# Antibody Fv variants against a helix-turn-helix DNA binding domain protein

Target, a helix-turn-helix DNA binding domain protein from unclassified Caudoviricetes (residues unprefixed): MGLVPLPSDDEVVKAWREHGKNNSATARALGVNESTIRKVIVRATGRTPRPYKRLPLAGAQLYGAYLKEGGDCHSVGRLARRYGVKPQSVRAALRRYLDRVDPVN

Starting Fv (heavy and light chain residues prefixed H: and L:, numbered sequentially along each chain): VH: EVQLVESGGGLVQPGGSLRLSCAASGFIFSYYDMNWVRQAPGKGLEWVGQIRSTLLGGTTHYAESVKGRFTISRDDSKNSLYLQMNSLKTEDTAVYYCARYYIFDNGLDYWGQGTTVTVSS VL: DIVMTQTPLSLSVTPGQPASISCKSSQSLVTEYVDGVLNWVLQKPGQSPQRLIYEISNRSSGVPDRFSGSGSGTDFTLKISRVEAEDVGVYYCMQVLNSITFGQGTKLEIK

All structures and effects on binding reported here come from computation, not experiment.

## H:Tyr31Leu

H:Tyr31, in CDR-H1, rests against target residues Leu98 and Val101. Replacing it with leucine is predicted to make the binder more potent than the starting Fv, and this variant becomes the working design. The leucine lies against Asp102 instead. A smaller side chain may fit this spot more comfortably, although the contacts alone do not explain the gain.

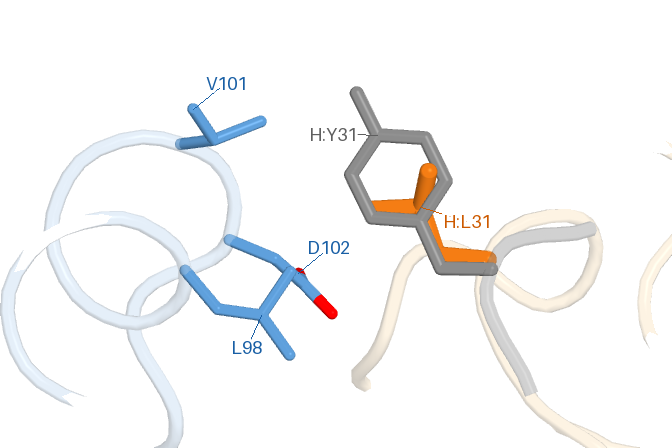
H:Tyr31Leu, with the old side chain in gray, the new one in orange and target residues Leu98, Val101 and Asp102 in blue. Each close-up shows one of several predicted models, with close polar atoms joined by dashes; the text goes by what most predictions agree on, which may be fewer bonds.

## H:Leu56Gln

H:Leu56, in CDR-H2, covers Leu67, Gly70 and Gly71. Incorporating glutamine is expected to reduce affinity, so leucine stays. Glutamine still touches Leu67 and Gly70 and hydrogen-bonds to the Leu67 backbone, but loses Gly71. Elsewhere, L:Glu32 meets Arg81 and L:Tyr33 meets Arg78. These additions apparently do not make up for removing a nonpolar cover from this patch.

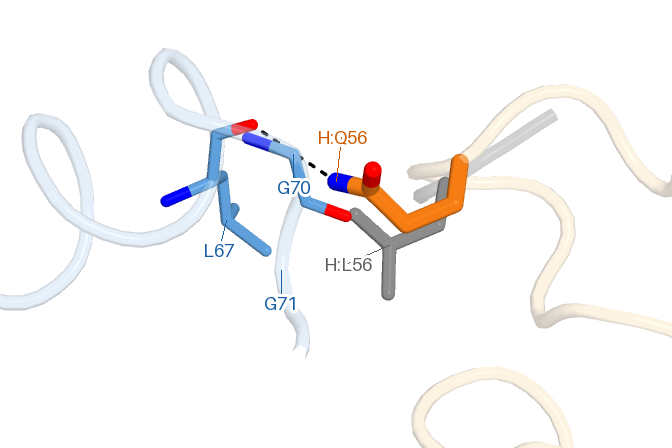
H:Leu56Gln beside target residues Leu67, Gly70 and Gly71.

## L:Val37Tyr

L:Val37, in CDR-L1, sits against Cys73. Compared with the working design, the tyrosine variant is computed to be far worse and is dropped. It cannot be placed reliably on the target, so its contacts are unknown. Plausibly, a space that suits valine cannot hold an aromatic ring.

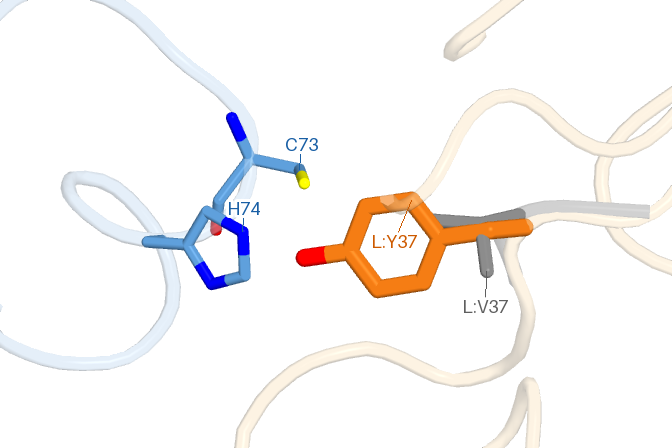
L:Val37Tyr, overlaid on the earlier design's pose, with target residues Cys73 and His74.

## H:Arg52Tyr

H:Arg52, in CDR-H2, donates hydrogen bonds to the backbone of Gly70 and Gly71. Tyrosine here is predicted to leave the binder far less potent, and arginine is kept. The modelled binding arrangement is too uncertain to interpret. A rigid phenol probably cannot reproduce the way a long, flexible arginine reaches backbone carbonyls.

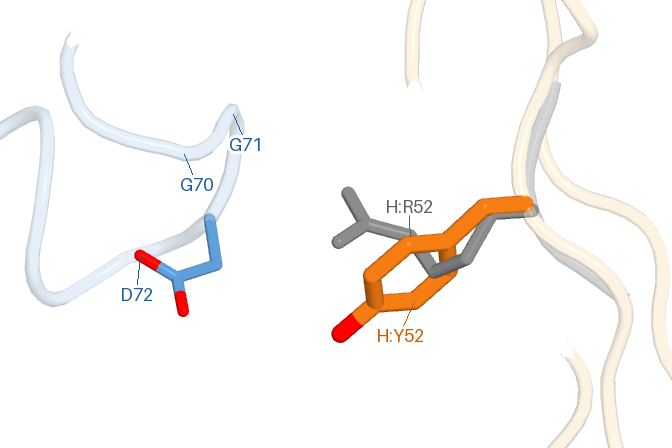
H:Arg52Tyr with target residues Gly70, Gly71 and Asp72.

## H:Asp105Leu

H:Asp105, in CDR-H3, forms a salt bridge with Arg95. Introducing leucine is expected to boost affinity, and the mutation joins the working design. Leucine lies against Arg95, while the salt bridge and a hydrogen bond from the H:Phe104 backbone to Arg95 both disappear. Nonpolar contact with the arginine can apparently stand in for charge pairing, though why it comes out ahead in this setting is unclear.

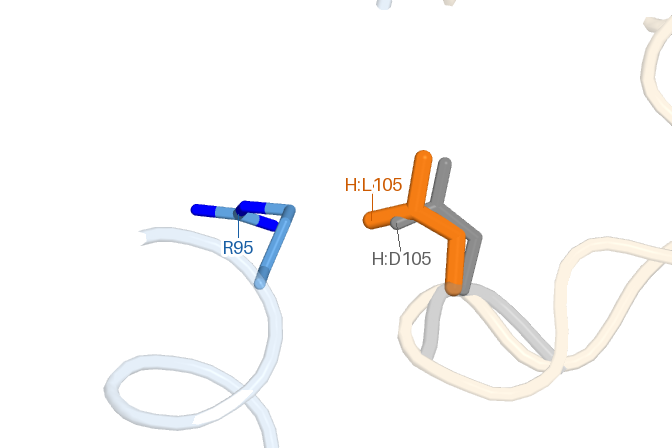
H:Asp105Leu at target residue Arg95, with the old binder overlaid on the new pose.

## H:Ile103Tyr

H:Ile103, in CDR-H3, contacts Tyr66, Asp72 and Cys73 in the working design. With tyrosine in its place, computed binding is far worse, and the mutation is discarded. The new ring retains only the Tyr66 contact. Its bulk may be hard to accommodate where CDR-H3 meets this target loop.

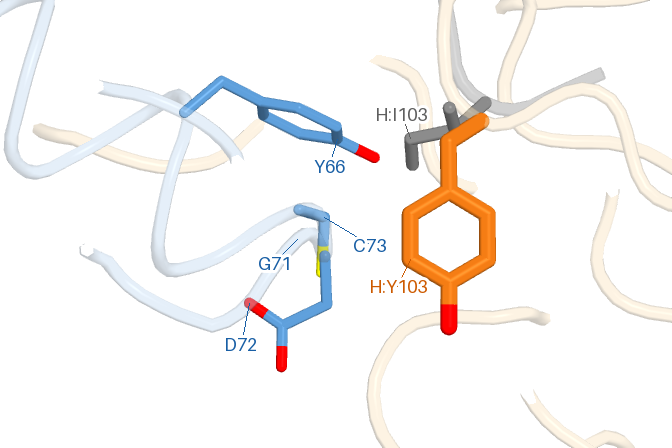
H:Ile103Tyr among target residues Tyr66, Gly71, Asp72 and Cys73.

## H:Arg52Gly

In the current working design, H:Arg52 hydrogen-bonds to the Gly71 backbone. Mutation to glycine is predicted to render the binder far less potent and is not adopted. Glycine makes no lasting contact with the target, and a new contact between L:Val30 and Asn22 does not compensate. Losing the hydrogen bond is a likely cause, perhaps together with a looser CDR-H2.

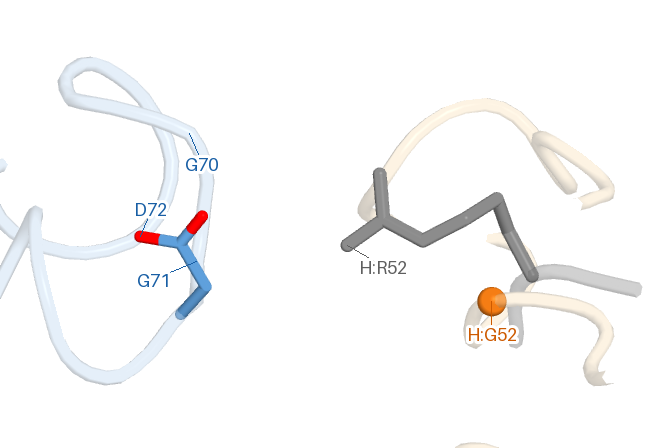
H:Arg52Gly with target residues Gly70, Gly71 and Asp72.

## H:Arg52Gln

This variant exchanges the same arginine, the partner of the Gly71 backbone, for glutamine. The change is expected to lower affinity, so H:Arg52 remains. Glutamine only grazes Gly70, and L:Val30 again meets Asn22. The penalty is milder than with glycine, but the amide seems too short to supply the backbone hydrogen bond, and it also lacks arginine's charge.

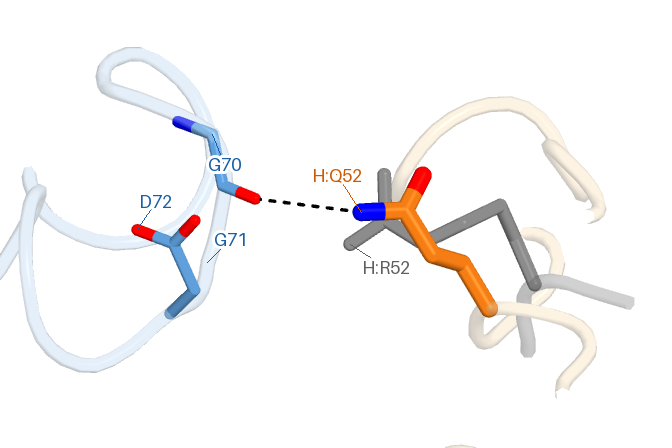
H:Arg52Gln with target residues Gly70, Gly71 and Asp72.

## L:Tyr33Asp

L:Tyr33, in CDR-L1, lies over Gly77 and Arg81. The aspartate variant is computed to bind about as well as the working design, which keeps its tyrosine. Aspartate preserves the Gly77 contact and forms a salt bridge with Arg81. Charge pairing and aromatic packing appear to be of similar value here.

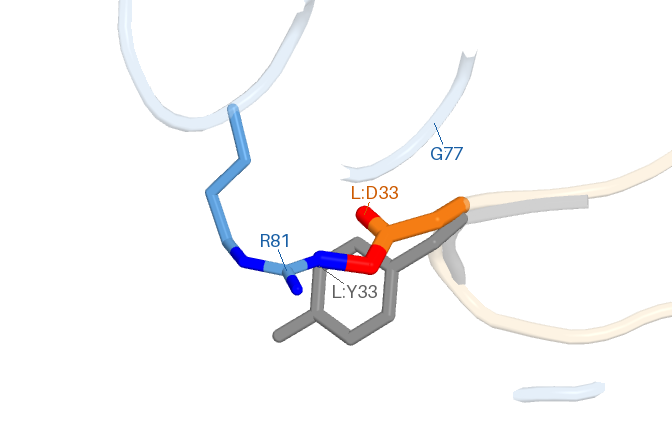
L:Tyr33Asp at target residues Gly77 and Arg81, with the old binder overlaid on the new pose.

## H:Tyr32Arg

H:Tyr32, in CDR-H1, rests on Leu98 and Asp102 and hydrogen-bonds to Asp102 and Asn105. Arginine here is predicted to make the binder less potent and is not carried forward. It keeps the Leu98 contact and forms a salt bridge with Asp102, but has no bond to Asn105.

Elsewhere, H:Arg100 also loses its bond to Asn105, and H:Tyr102 and H:Leu105 come away from Arg95. L:Val30 gains contact with Asn22, and L:Glu32 with Gly20 and Arg47. This pattern suggests a shift of the Fv that costs the heavy chain more than the light chain recovers.

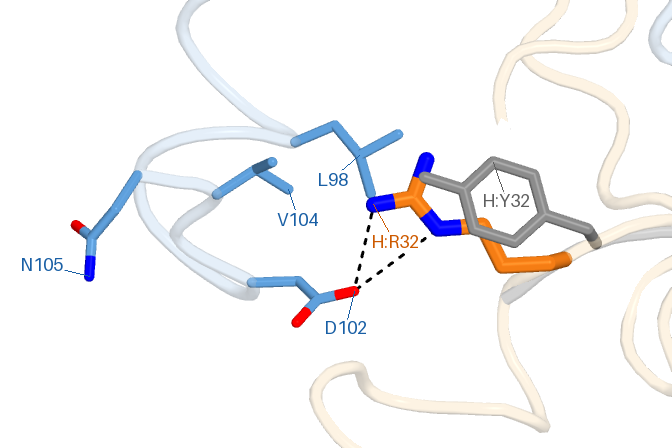
H:Tyr32Arg with target residues Leu98, Asp102, Val104 and Asn105.

## H:Tyr102Ser

H:Tyr102, in CDR-H3, lies against Arg95 and Leu98 and hydrogen-bonds to Asp99. Incorporating serine is expected to reduce affinity sharply, so tyrosine is retained. Serine has no consistent target contact. In addition, H:Tyr32 loses its packing against Asp102, and both H:Tyr32 and H:Arg100 lose their bonds to Asn105. The ring therefore seems to support its neighbours as well as engaging the target.

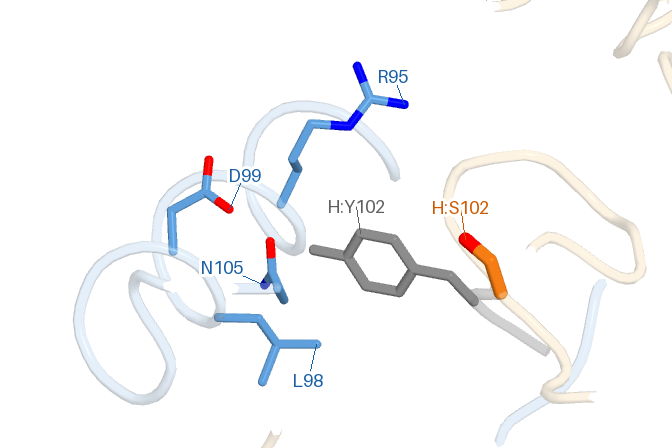
H:Tyr102Ser with target residues Arg95, Leu98, Asp99 and Asn105.

## H:Leu105Glu and L:Asp35Tyr

This variant changes H:Leu105, which touches Arg95, and L:Asp35 in CDR-L1, which hydrogen-bonds to Gln88 and forms a salt bridge with Arg91. Against the working design, the pair is computed to be far worse, and neither mutation is kept.

H:Glu105 scarcely reaches Arg95, although the H:Phe104 backbone regains its bond to that residue. L:Tyr35 leans on Arg28 and hydrogen-bonds to Arg91 through its backbone. Removing a negative charge beside Arg91 and loosening the Arg95 contact may both matter, but their effects cannot be separated.

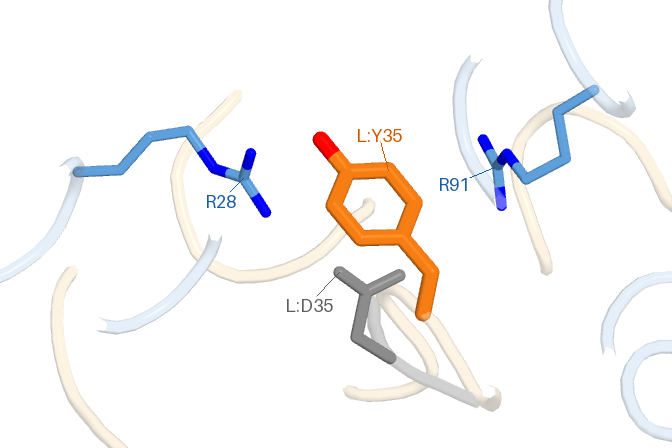
L:Asp35Tyr at target residues Arg28 and Arg91, with the old binder overlaid on the new pose.

## H:Ser53Ile and H:Ile103Pro

H:Ser53, in CDR-H2, has no stable target contact, whereas H:Ile103 touches Tyr66, Asp72 and Cys73. Together, the two mutations are predicted to render the binder more potent, and both enter the working design.

H:Ile53 brushes Tyr63 and Leu67, and H:Pro103 trades the former contacts for Leu98. In the light chain, L:Val30 meets Asn22 and framework residue L:Ser72 meets His19. Proline may stiffen CDR-H3 in a useful shape, and isoleucine may extend the nonpolar face of CDR-H2, but neither can be credited alone.

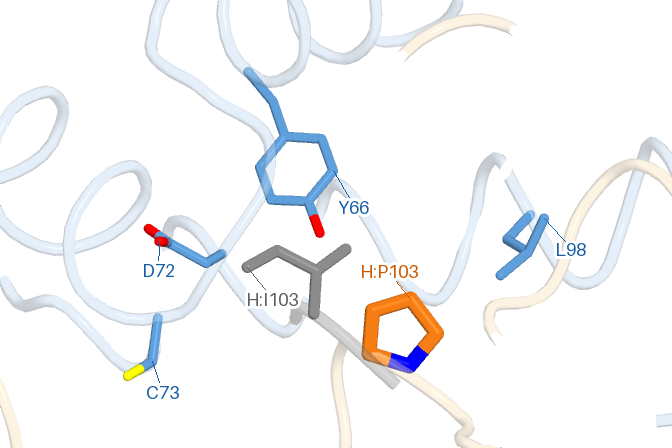
H:Ile103Pro with target residues Tyr66, Asp72, Cys73 and Leu98.

## H:Leu105Asp

H:Leu105, still lying against Arg95, returns to its starting aspartate in this variant. The reversion is expected to leave affinity about unchanged, and leucine stays. The salt bridge and the H:Phe104 backbone bond to Arg95 reappear, and L:Glu55 also pairs with that arginine. Leucine's earlier advantage thus seems to depend on its surroundings, which now include H:Ile53 and H:Pro103.

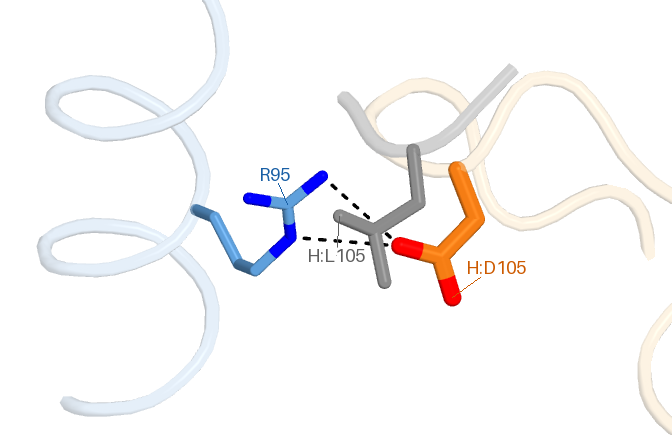
H:Leu105Asp beside target residue Arg95.

## H:Gly26Asp and H:Asn106Phe

H:Gly26, in CDR-H1, makes only glancing contact with Val104, as does H:Asn106, in CDR-H3, with Cys73 and Arg91. The double variant is computed to be roughly equivalent to the working design and is not adopted. H:Asp26 remains marginal, while H:Phe106 settles against Cys73, Val76 and Arg91, and L:Ser72 loses its packing against His19. Gains and costs may cancel, or both mutations may matter little.

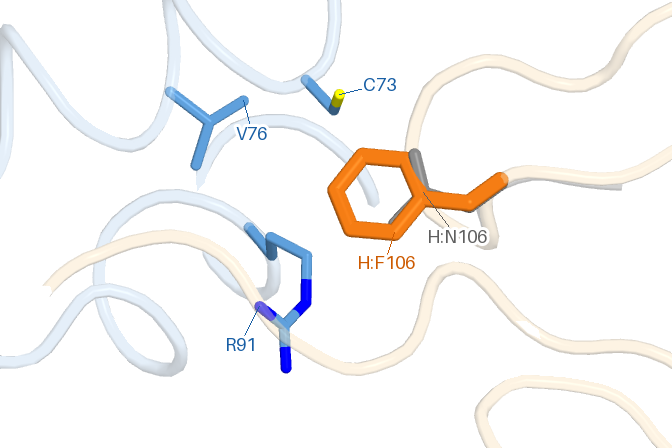
H:Asn106Phe with target residues Cys73, Val76 and Arg91.

## The design carrying H:Tyr31Leu, H:Ser53Ile, H:Ile103Pro and H:Asp105Leu

The best design overall combines these four heavy chain mutations. It is predicted to bind far better than the starting Fv, and its interface is modelled with confidence.

Final sequence: VH: EVQLVESGGGLVQPGGSLRLSCAASGFIFSLYDMNWVRQAPGKGLEWVGQIRITLLGGTTHYAESVKGRFTISRDDSKNSLYLQMNSLKTEDTAVYYCARYYPFLNGLDYWGQGTTVTVSS VL: DIVMTQTPLSLSVTPGQPASISCKSSQSLVTEYVDGVLNWVLQKPGQSPQRLIYEISNRSSGVPDRFSGSGSGTDFTLKISRVEAEDVGVYYCMQVLNSITFGQGTKLEIK

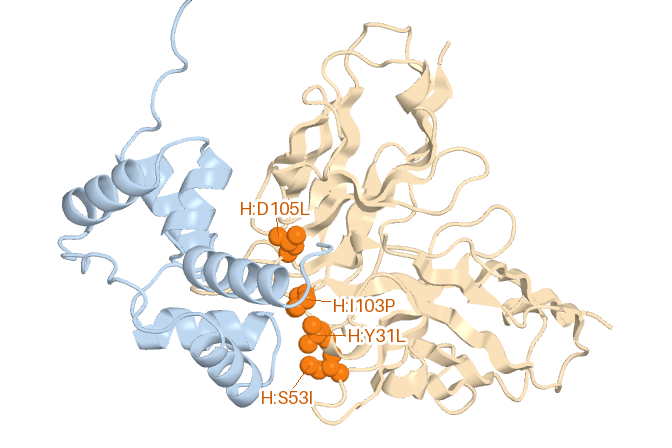
The whole final complex, with the target in pale blue, the binder in pale orange and the side chains that differ from the start as orange spheres.

## What the predictions favor for this target

Along the target stretch from Arg95 to Asn105, the predictions favor tyrosines that both pack and hydrogen-bond, namely H:Tyr32 and H:Tyr102. H:Leu31, H:Pro103 and H:Phe104 join them around Leu98. H:Phe104 also reaches Tyr63, Tyr66, Leu94 and Arg95, although no variant tests it.

At Leu67 and the loop from Gly70 to His74, the preference is for a long hydrogen-bond donor, H:Arg52, with aliphatic residues at H:Leu56 and L:Val37. H:Ile53 and H:Pro103 are supported only as a pair.

Target residues Arg81 and Arg95 accept either packing or charge pairing, so aspartate can replace L:Tyr33 or, in the final setting, H:Leu105. L:Asp35 pairs with Arg28 and Arg91 and is probably best left acidic, though the only test is a double variant.

The predictions disfavor tyrosine in place of L:Val37 or H:Ile103, glutamine in place of H:Leu56, and every tested replacement of H:Arg52, H:Tyr32 or H:Tyr102. A new salt bridge or hydrogen bond is not enough to improve predicted binding, and has to be weighed against the contacts it displaces.